The target is an alpha-D-phosphohexomutase alpha/beta/alpha domain-containing protein from a Candidatus Lokiarchaeota archaeon, possibly just one domain of it: MFPYFNKTRDGIFAAVKIIEILVKSGKKISDLVAQLPRYFSRRERVRIKNKNISLIIELVKKELINEGENVEQIDQDLRFGKGKEWFVLIHPSNTEPIIRVISEAKRESLARVHCEVTTKLIKLIIKGM

The starting design is a 90-residue minibinder: PPMIPIELKLAKKDPKDAKLAVDGTKEALKDFGLEFADEAVEELVDMVLKDPNVTKADVKRAVAKVDNSPDAQRFGNEYGDDVDAFVASQ

The predicted pose of the binder on its target:
């Protein structure tokens, strides 16, 4: 919820205003938080077992595009999603032999499903290498 | 760009992933404000996975048996497109 709190001058102003509203209304902060839009996050890790990370990313990108996803790539990171509804980030670790899968969505169940599906796709691709 | 074709592809390769395809289909329904009984979603997914010749028309007919509201018709059109993409990729 309070990502706006942590980011900018506007976040600090919003925090002060929320506190003022709580004091004047007698409402708990949990009541006000329930009125804000929520995004949910799920994370998974996929072990690469000495397979070539660049080749894994190339094959995963190709498969996602083949299945109709609009995939953006920056360095070794892949990102795809649906506007403001959800996204998935595939991020190879710089320090460990793993690939991180990060899903964000407006529903917790949606973030879970997208993370699990993406993780299983990556594992299937690695297995077939 | 829908994840539904990927979910169906995974379920086709490993029956243990059929639950994930069901869950994904439920999420697609929620995007249209719809909630079908678990058994109806399972039947819809099962039809798609078992019939190599399933069509968008088959999907729309199956959805209409459960709910023929305008929202359900739009879901059937979009999910049907996803099913067509899945079948074409097999």

The site is mostly helical. The target offers a nonpolar patch of F80, W86, L110, V113 and V117, bordered by acidic E63 and E67 and basic R107, R112 and K120. The binder meets it with its opening loop and first two helices. All structures and outcomes here are computed, and none has been checked by experiment.

Is the first candidate, L20V with E27Q, expected to bind less well than the starting design? Yes, much weaker binding is predicted. Binder L20 rests against target V113, E116, V117 and K120, while binder E27 forms a salt bridge with target R107. Valine shortens one side chain and glutamine neutralizes the other. The candidate cannot be placed reliably on the target, and either substitution could be responsible.

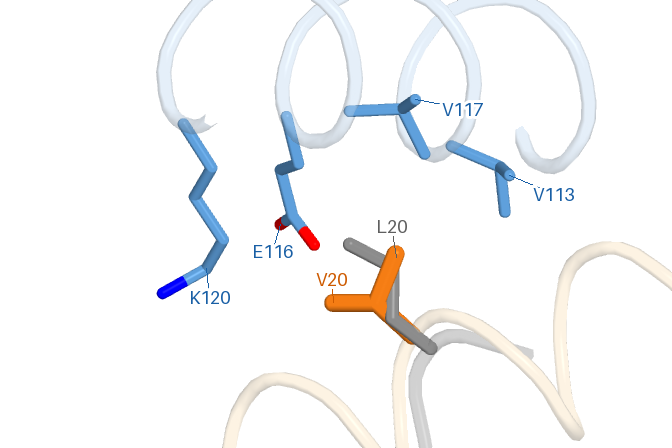
L20V is overlaid on the earlier pose, with the old side chain gray, the new one orange, and target V113, E116, V117 and K120 blue. Throughout, dashed lines are the polar contacts of just the one model drawn; the description keeps to bonds found in a majority of the models.

Is binding lost with P1M and A40V? Yes, predicted binding declines sharply, and no dependable complex emerges. Binder P1 only grazes target G68 and E69, and binder A40, in the third helix, makes no lasting contact. These contacts do not explain so large a loss.

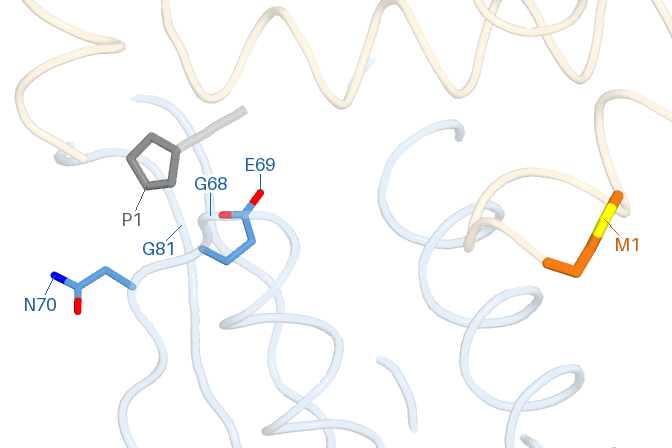
P1M is overlaid on the earlier pose near target G68, E69, N70 and G81.

Could E27Q alone weaken the interaction? Yes, it is predicted to weaken it greatly, leaving the binder's position uncertain. Besides its salt bridge, binder E27 hydrogen-bonds to target R107 through the backbone, hydrogen-bonds to S109, and lies against S109 and L110. Glutamine is nearly the same size, so the missing charge is the likely cause.

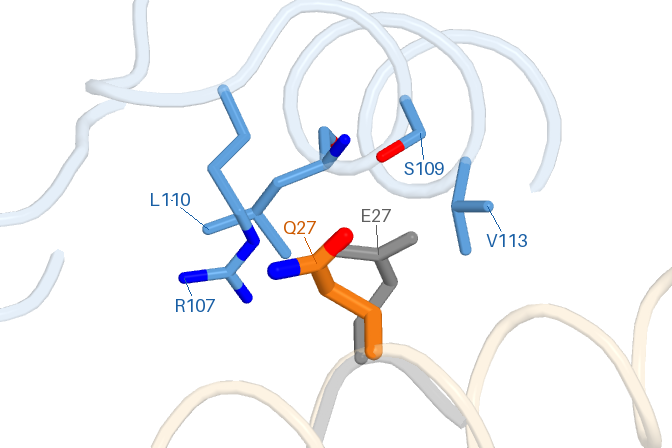
E27Q is overlaid on the earlier pose beside target R107, S109, L110 and V113.

Tighter or looser binding after M3R and D31W? Far looser, by prediction, with no trustworthy placement. Binder M3, in the opening loop, nestles among target F80, W86, H114 and V117, largely nonpolar surroundings that would poorly accommodate arginine. Tryptophan, meanwhile, cannot keep the salt bridge from binder D31 to target R107. Either could account for the loss.

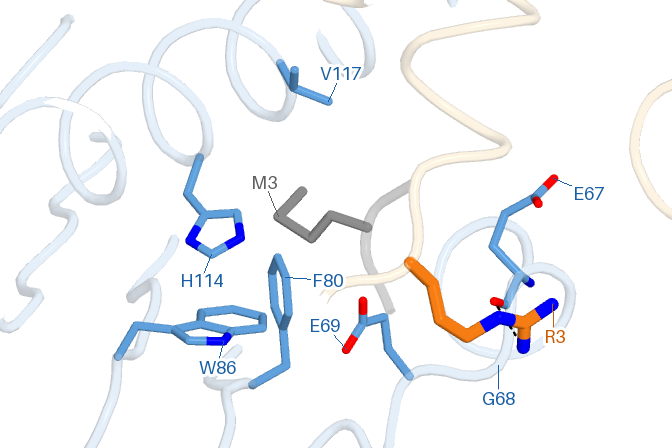
M3R is shown with target residues including F80, W86, H114 and V117.

Does D17N represent an improvement in binding? No, a large predicted regression. Binder D17, in the second helix, lies against target K120 and pairs with its charge. Asparagine keeps the shape but cannot form that salt bridge, which may matter here, although the modelled complex is too uncertain to show it.

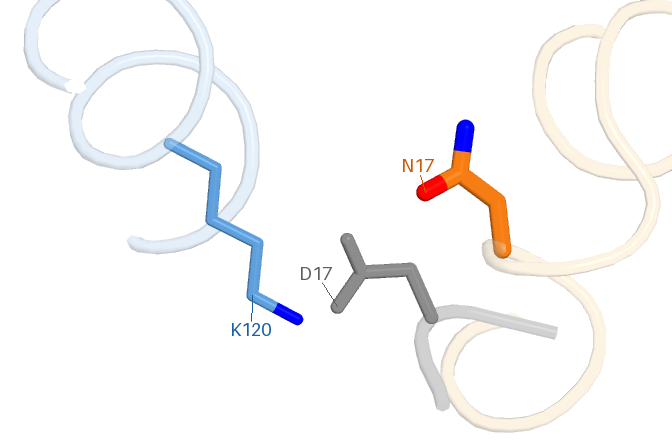
D17N is shown beside target K120.

Does D71E make this binder stickier? No, it is predicted to be less sticky. Binder position 71, in the fifth helix, has no steady contact with the target as either aspartate or glutamate. The side chain grows by one carbon and keeps its charge, and the contacts offer no explanation.

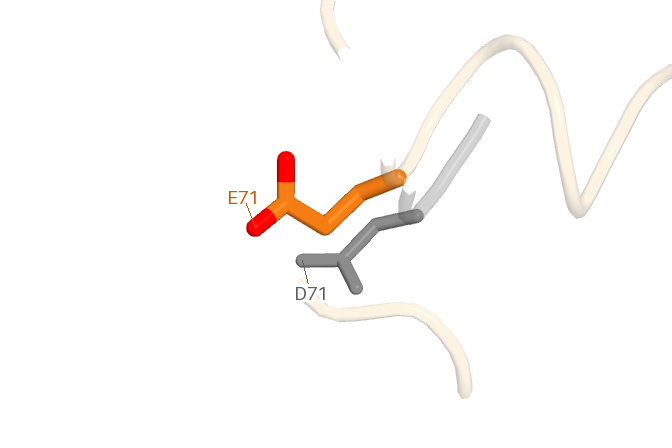
D71E is shown with no target residue close enough to draw.

Is the D17S candidate predicted to bind less well than the running best, still the starting design? Yes, far weaker binding is expected, without a reliable bound arrangement. Serine is shorter than aspartate and uncharged, so this design plausibly loses both the salt bridge and some surface contact with target K120.

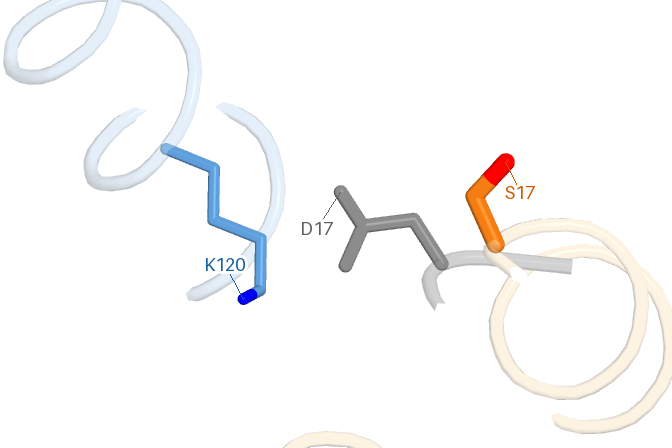
D17S is overlaid on the earlier pose beside target K120.

Is binding lost with M3K and D23P? Yes, predicted binding falls steeply, and the binder finds no convincing position. Lysine puts a charge where binder M3 meets the target's aromatic rings. Proline removes the salt bridge from binder D23 to target R112 and may distort the second helix. Their effects cannot be separated.

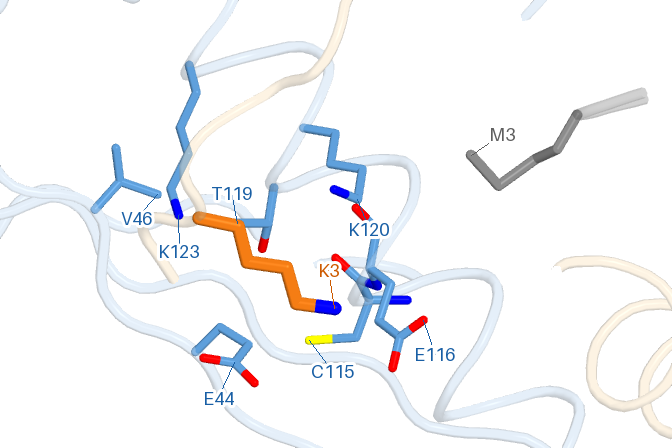
M3K is overlaid on the earlier pose, with target residues including E44, V46, E116 and K120 drawn.

Could P1Q with I6L weaken the interaction? Yes, it is expected to weaken it severely. Binder I6, in the first helix, sits against target E67 and V117. Leucine is similarly greasy but branches differently, so fit may matter. With the binder's terminal proline also replaced and no dependable complex to inspect, that remains a guess.

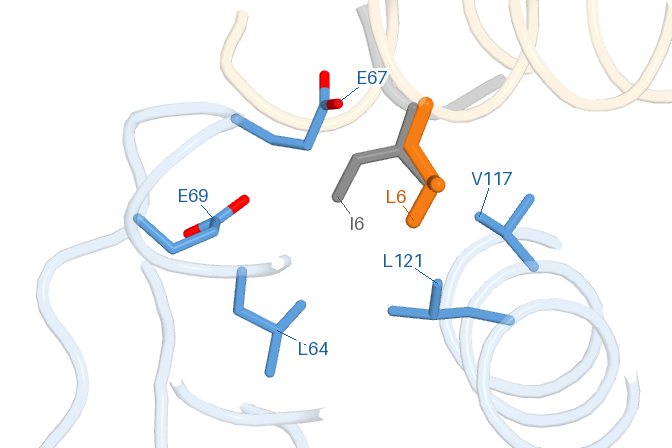
I6L is shown with target L64, E67, E69, V117 and L121.

Tighter or looser binding after L20Y? Much looser, the prediction says, and the placement becomes unreliable. Binder L20 fits against the target helix that carries V113, E116, V117 and K120. Tyrosine's rigid ring and hydroxyl probably demand more room than this spot allows.

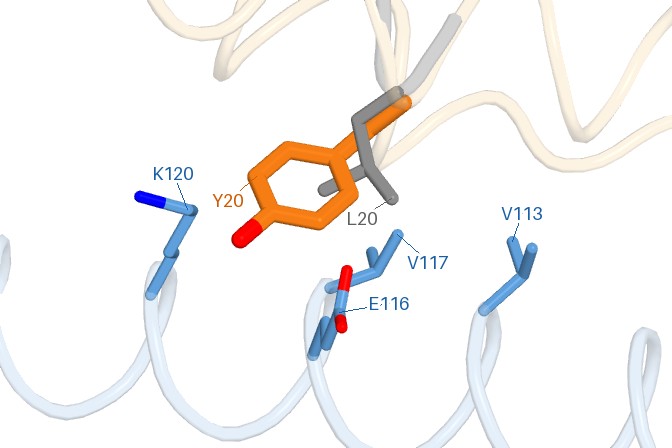
L20Y is overlaid on the earlier pose among target V113, E116, V117 and K120.

Does E43D with D71E represent an improvement in binding? Yes, a predicted improvement, and this candidate becomes the running best, carrying both substitutions forward. Neither binder position, in the third and fifth helices, steadily touches the target before or after, so contacts do not explain the gain. Since D71E alone fares worse, E43D seems to make the difference in this pairing, though it is never tried by itself.

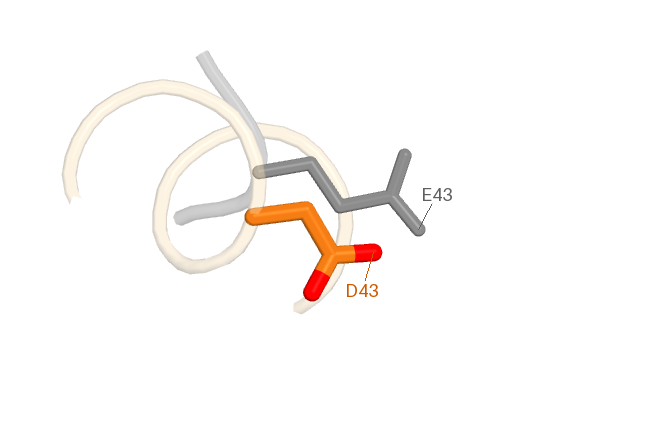
E43D is shown with no target residue within drawing range.

Do E7Q and D23G make this binder stickier? No, far less sticky in the prediction. Binder Q7 still touches target V117, as E7 does, but G23 gives up the salt bridge to target R112, and glycine may loosen the helix. The binder also shifts, so that its M3 loses target W86 and its K30 loses a hydrogen bond to target S109. The contacts cast suspicion on D23G, without isolating it.

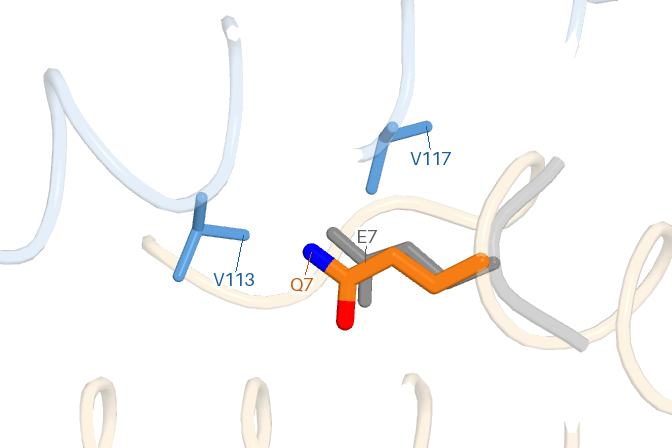
E7Q is shown beside target V113 and V117.

Is the L10Y candidate expected to bind less well than the running best? Yes, much weaker binding is predicted, with no credible docked structure. Binder L10, in the first helix, leans on target V117 and K120. A bulky aromatic side chain here may hold the two surfaces apart.

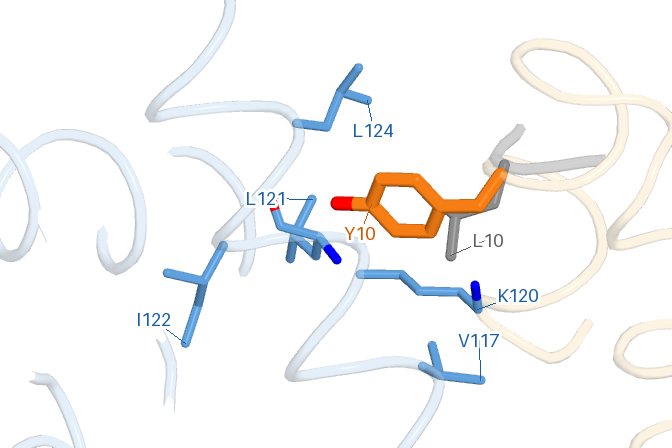
L10Y is overlaid on the earlier pose near target V117, K120, L121 and L124.

Is binding lost with E7M? No, predicted binding is gained, and E7M joins E43D and D71E in the running best. Binder E7, in the first helix, touches target V117 with no salt bridge to offset its charge. Methionine keeps that contact and also reaches target V113. A flexible, nonpolar side chain probably suits these valines better than a carboxylate does.

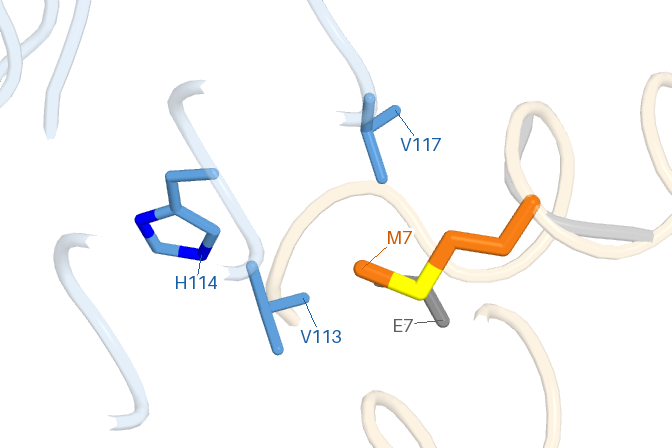
E7M is shown with target V113, H114 and V117.

Could D17N with L34G weaken the interaction? Unlikely; predicted binding stays similar, and neither substitution is kept. Binder N17 remains against target K120, trading the salt bridge for a hydrogen bond, while binder loop position 34 has no steady contact either way. The charge at 17 is therefore not always essential. The earlier gains or L34G may cushion its removal, but this candidate cannot tell us which.

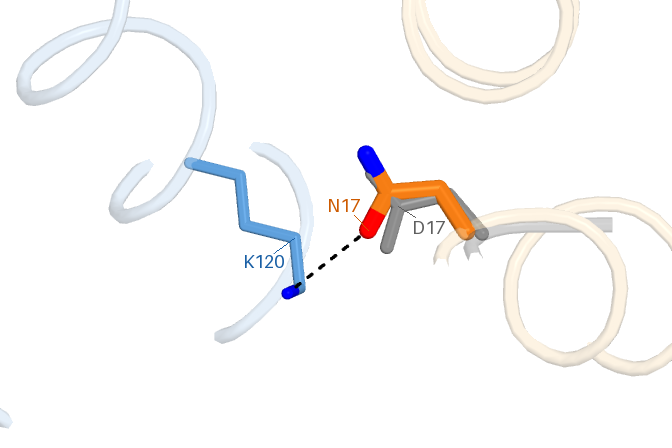
D17N is shown next to target K120.

Tighter or looser binding after E27Q in the current running best? Far looser, as modelled. Binder Q27 still hydrogen-bonds to target R107 and lies against S109 and L110, but the salt bridge and the hydrogen bond to S109 are gone. Binder I6 also loses a contact that the running best makes with target L121. A neutral amide appears to be a poor stand-in for this carboxylate in both backgrounds.

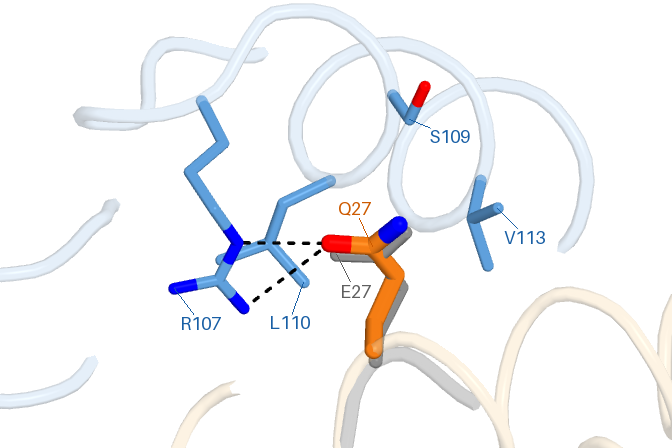
E27Q is shown with target R107, S109, L110 and V113.

Does P1M alone represent an improvement in binding? No; predicted binding is neither better nor worse, and the proline stays. In this background the binder's first residue has no lasting target contact as proline or methionine. That hints at A40V as the cause of the earlier loss, though the rest of the binder has changed since.

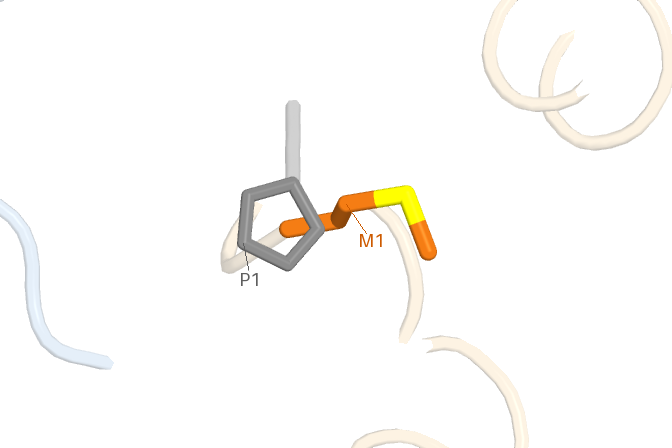
P1M is shown with no target residue near enough to draw.

Do L10W and L20K make this binder stickier? No, it is predicted to be far less sticky, and it cannot be positioned with any certainty. Both binder leucines meet target V117 and K120. Tryptophan may crowd that surface, while lysine would bring a positive charge next to the target's valines and K120. Either could be enough.

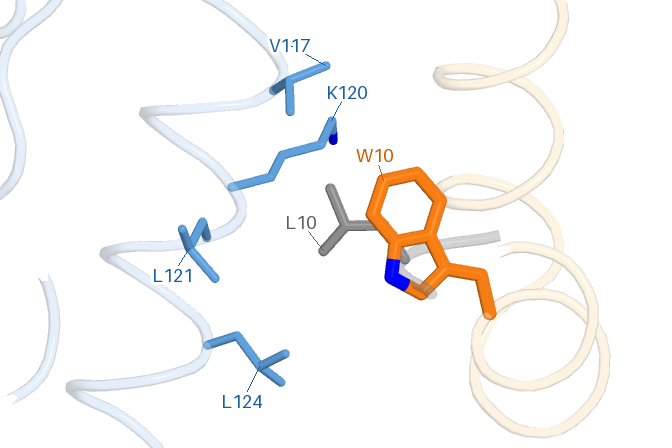
L10W is overlaid on the earlier pose near target V117, K120, L121 and L124.

The best design overall carries E7M, E43D and D71E, and it is predicted to bind far better than the start, through a confidently modelled interface: PPMIPIMLKLAKKDPKDAKLAVDGTKEALKDFGLEFADEAVEDLVDMVLKDPNVTKADVKRAVAKVDNSPEAQRFGNEYGDDVDAFVASQ

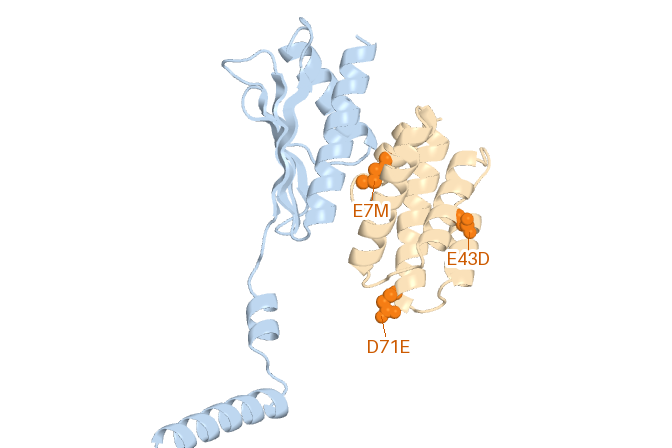
The final complex is shown with the target pale blue, the binder pale orange, and the side chains that differ from the start as orange spheres.

What, then, does this target want? The predictions favor medium-sized nonpolar side chains around target V117, supplied by binder M3, I6, M7, L10 and L20. M3 also reaches target F80 and H114, and M7 extends the contact to V113. Tyrosine at binder position 10 or 20 is disfavored. Charges at 3 or 20 also look risky, although they appear only alongside other substitutions.

Around that core, the predictions favor complementary charges. The clearest case is binder E27 against target R107, where even glutamine is costly. Binder D17 is the safer partner for target K120, though asparagine is tolerated in one setting. The best design also keeps binder D23 with target R112, D31 with R107, and K9 with E63 and E67, none of them tested alone. Proline and glycine at 23 are best avoided, on evidence from paired substitutions only. Finally, binder positions away from the target, such as 43 and 71, can move the prediction too, so even a conservative substitution there needs checking.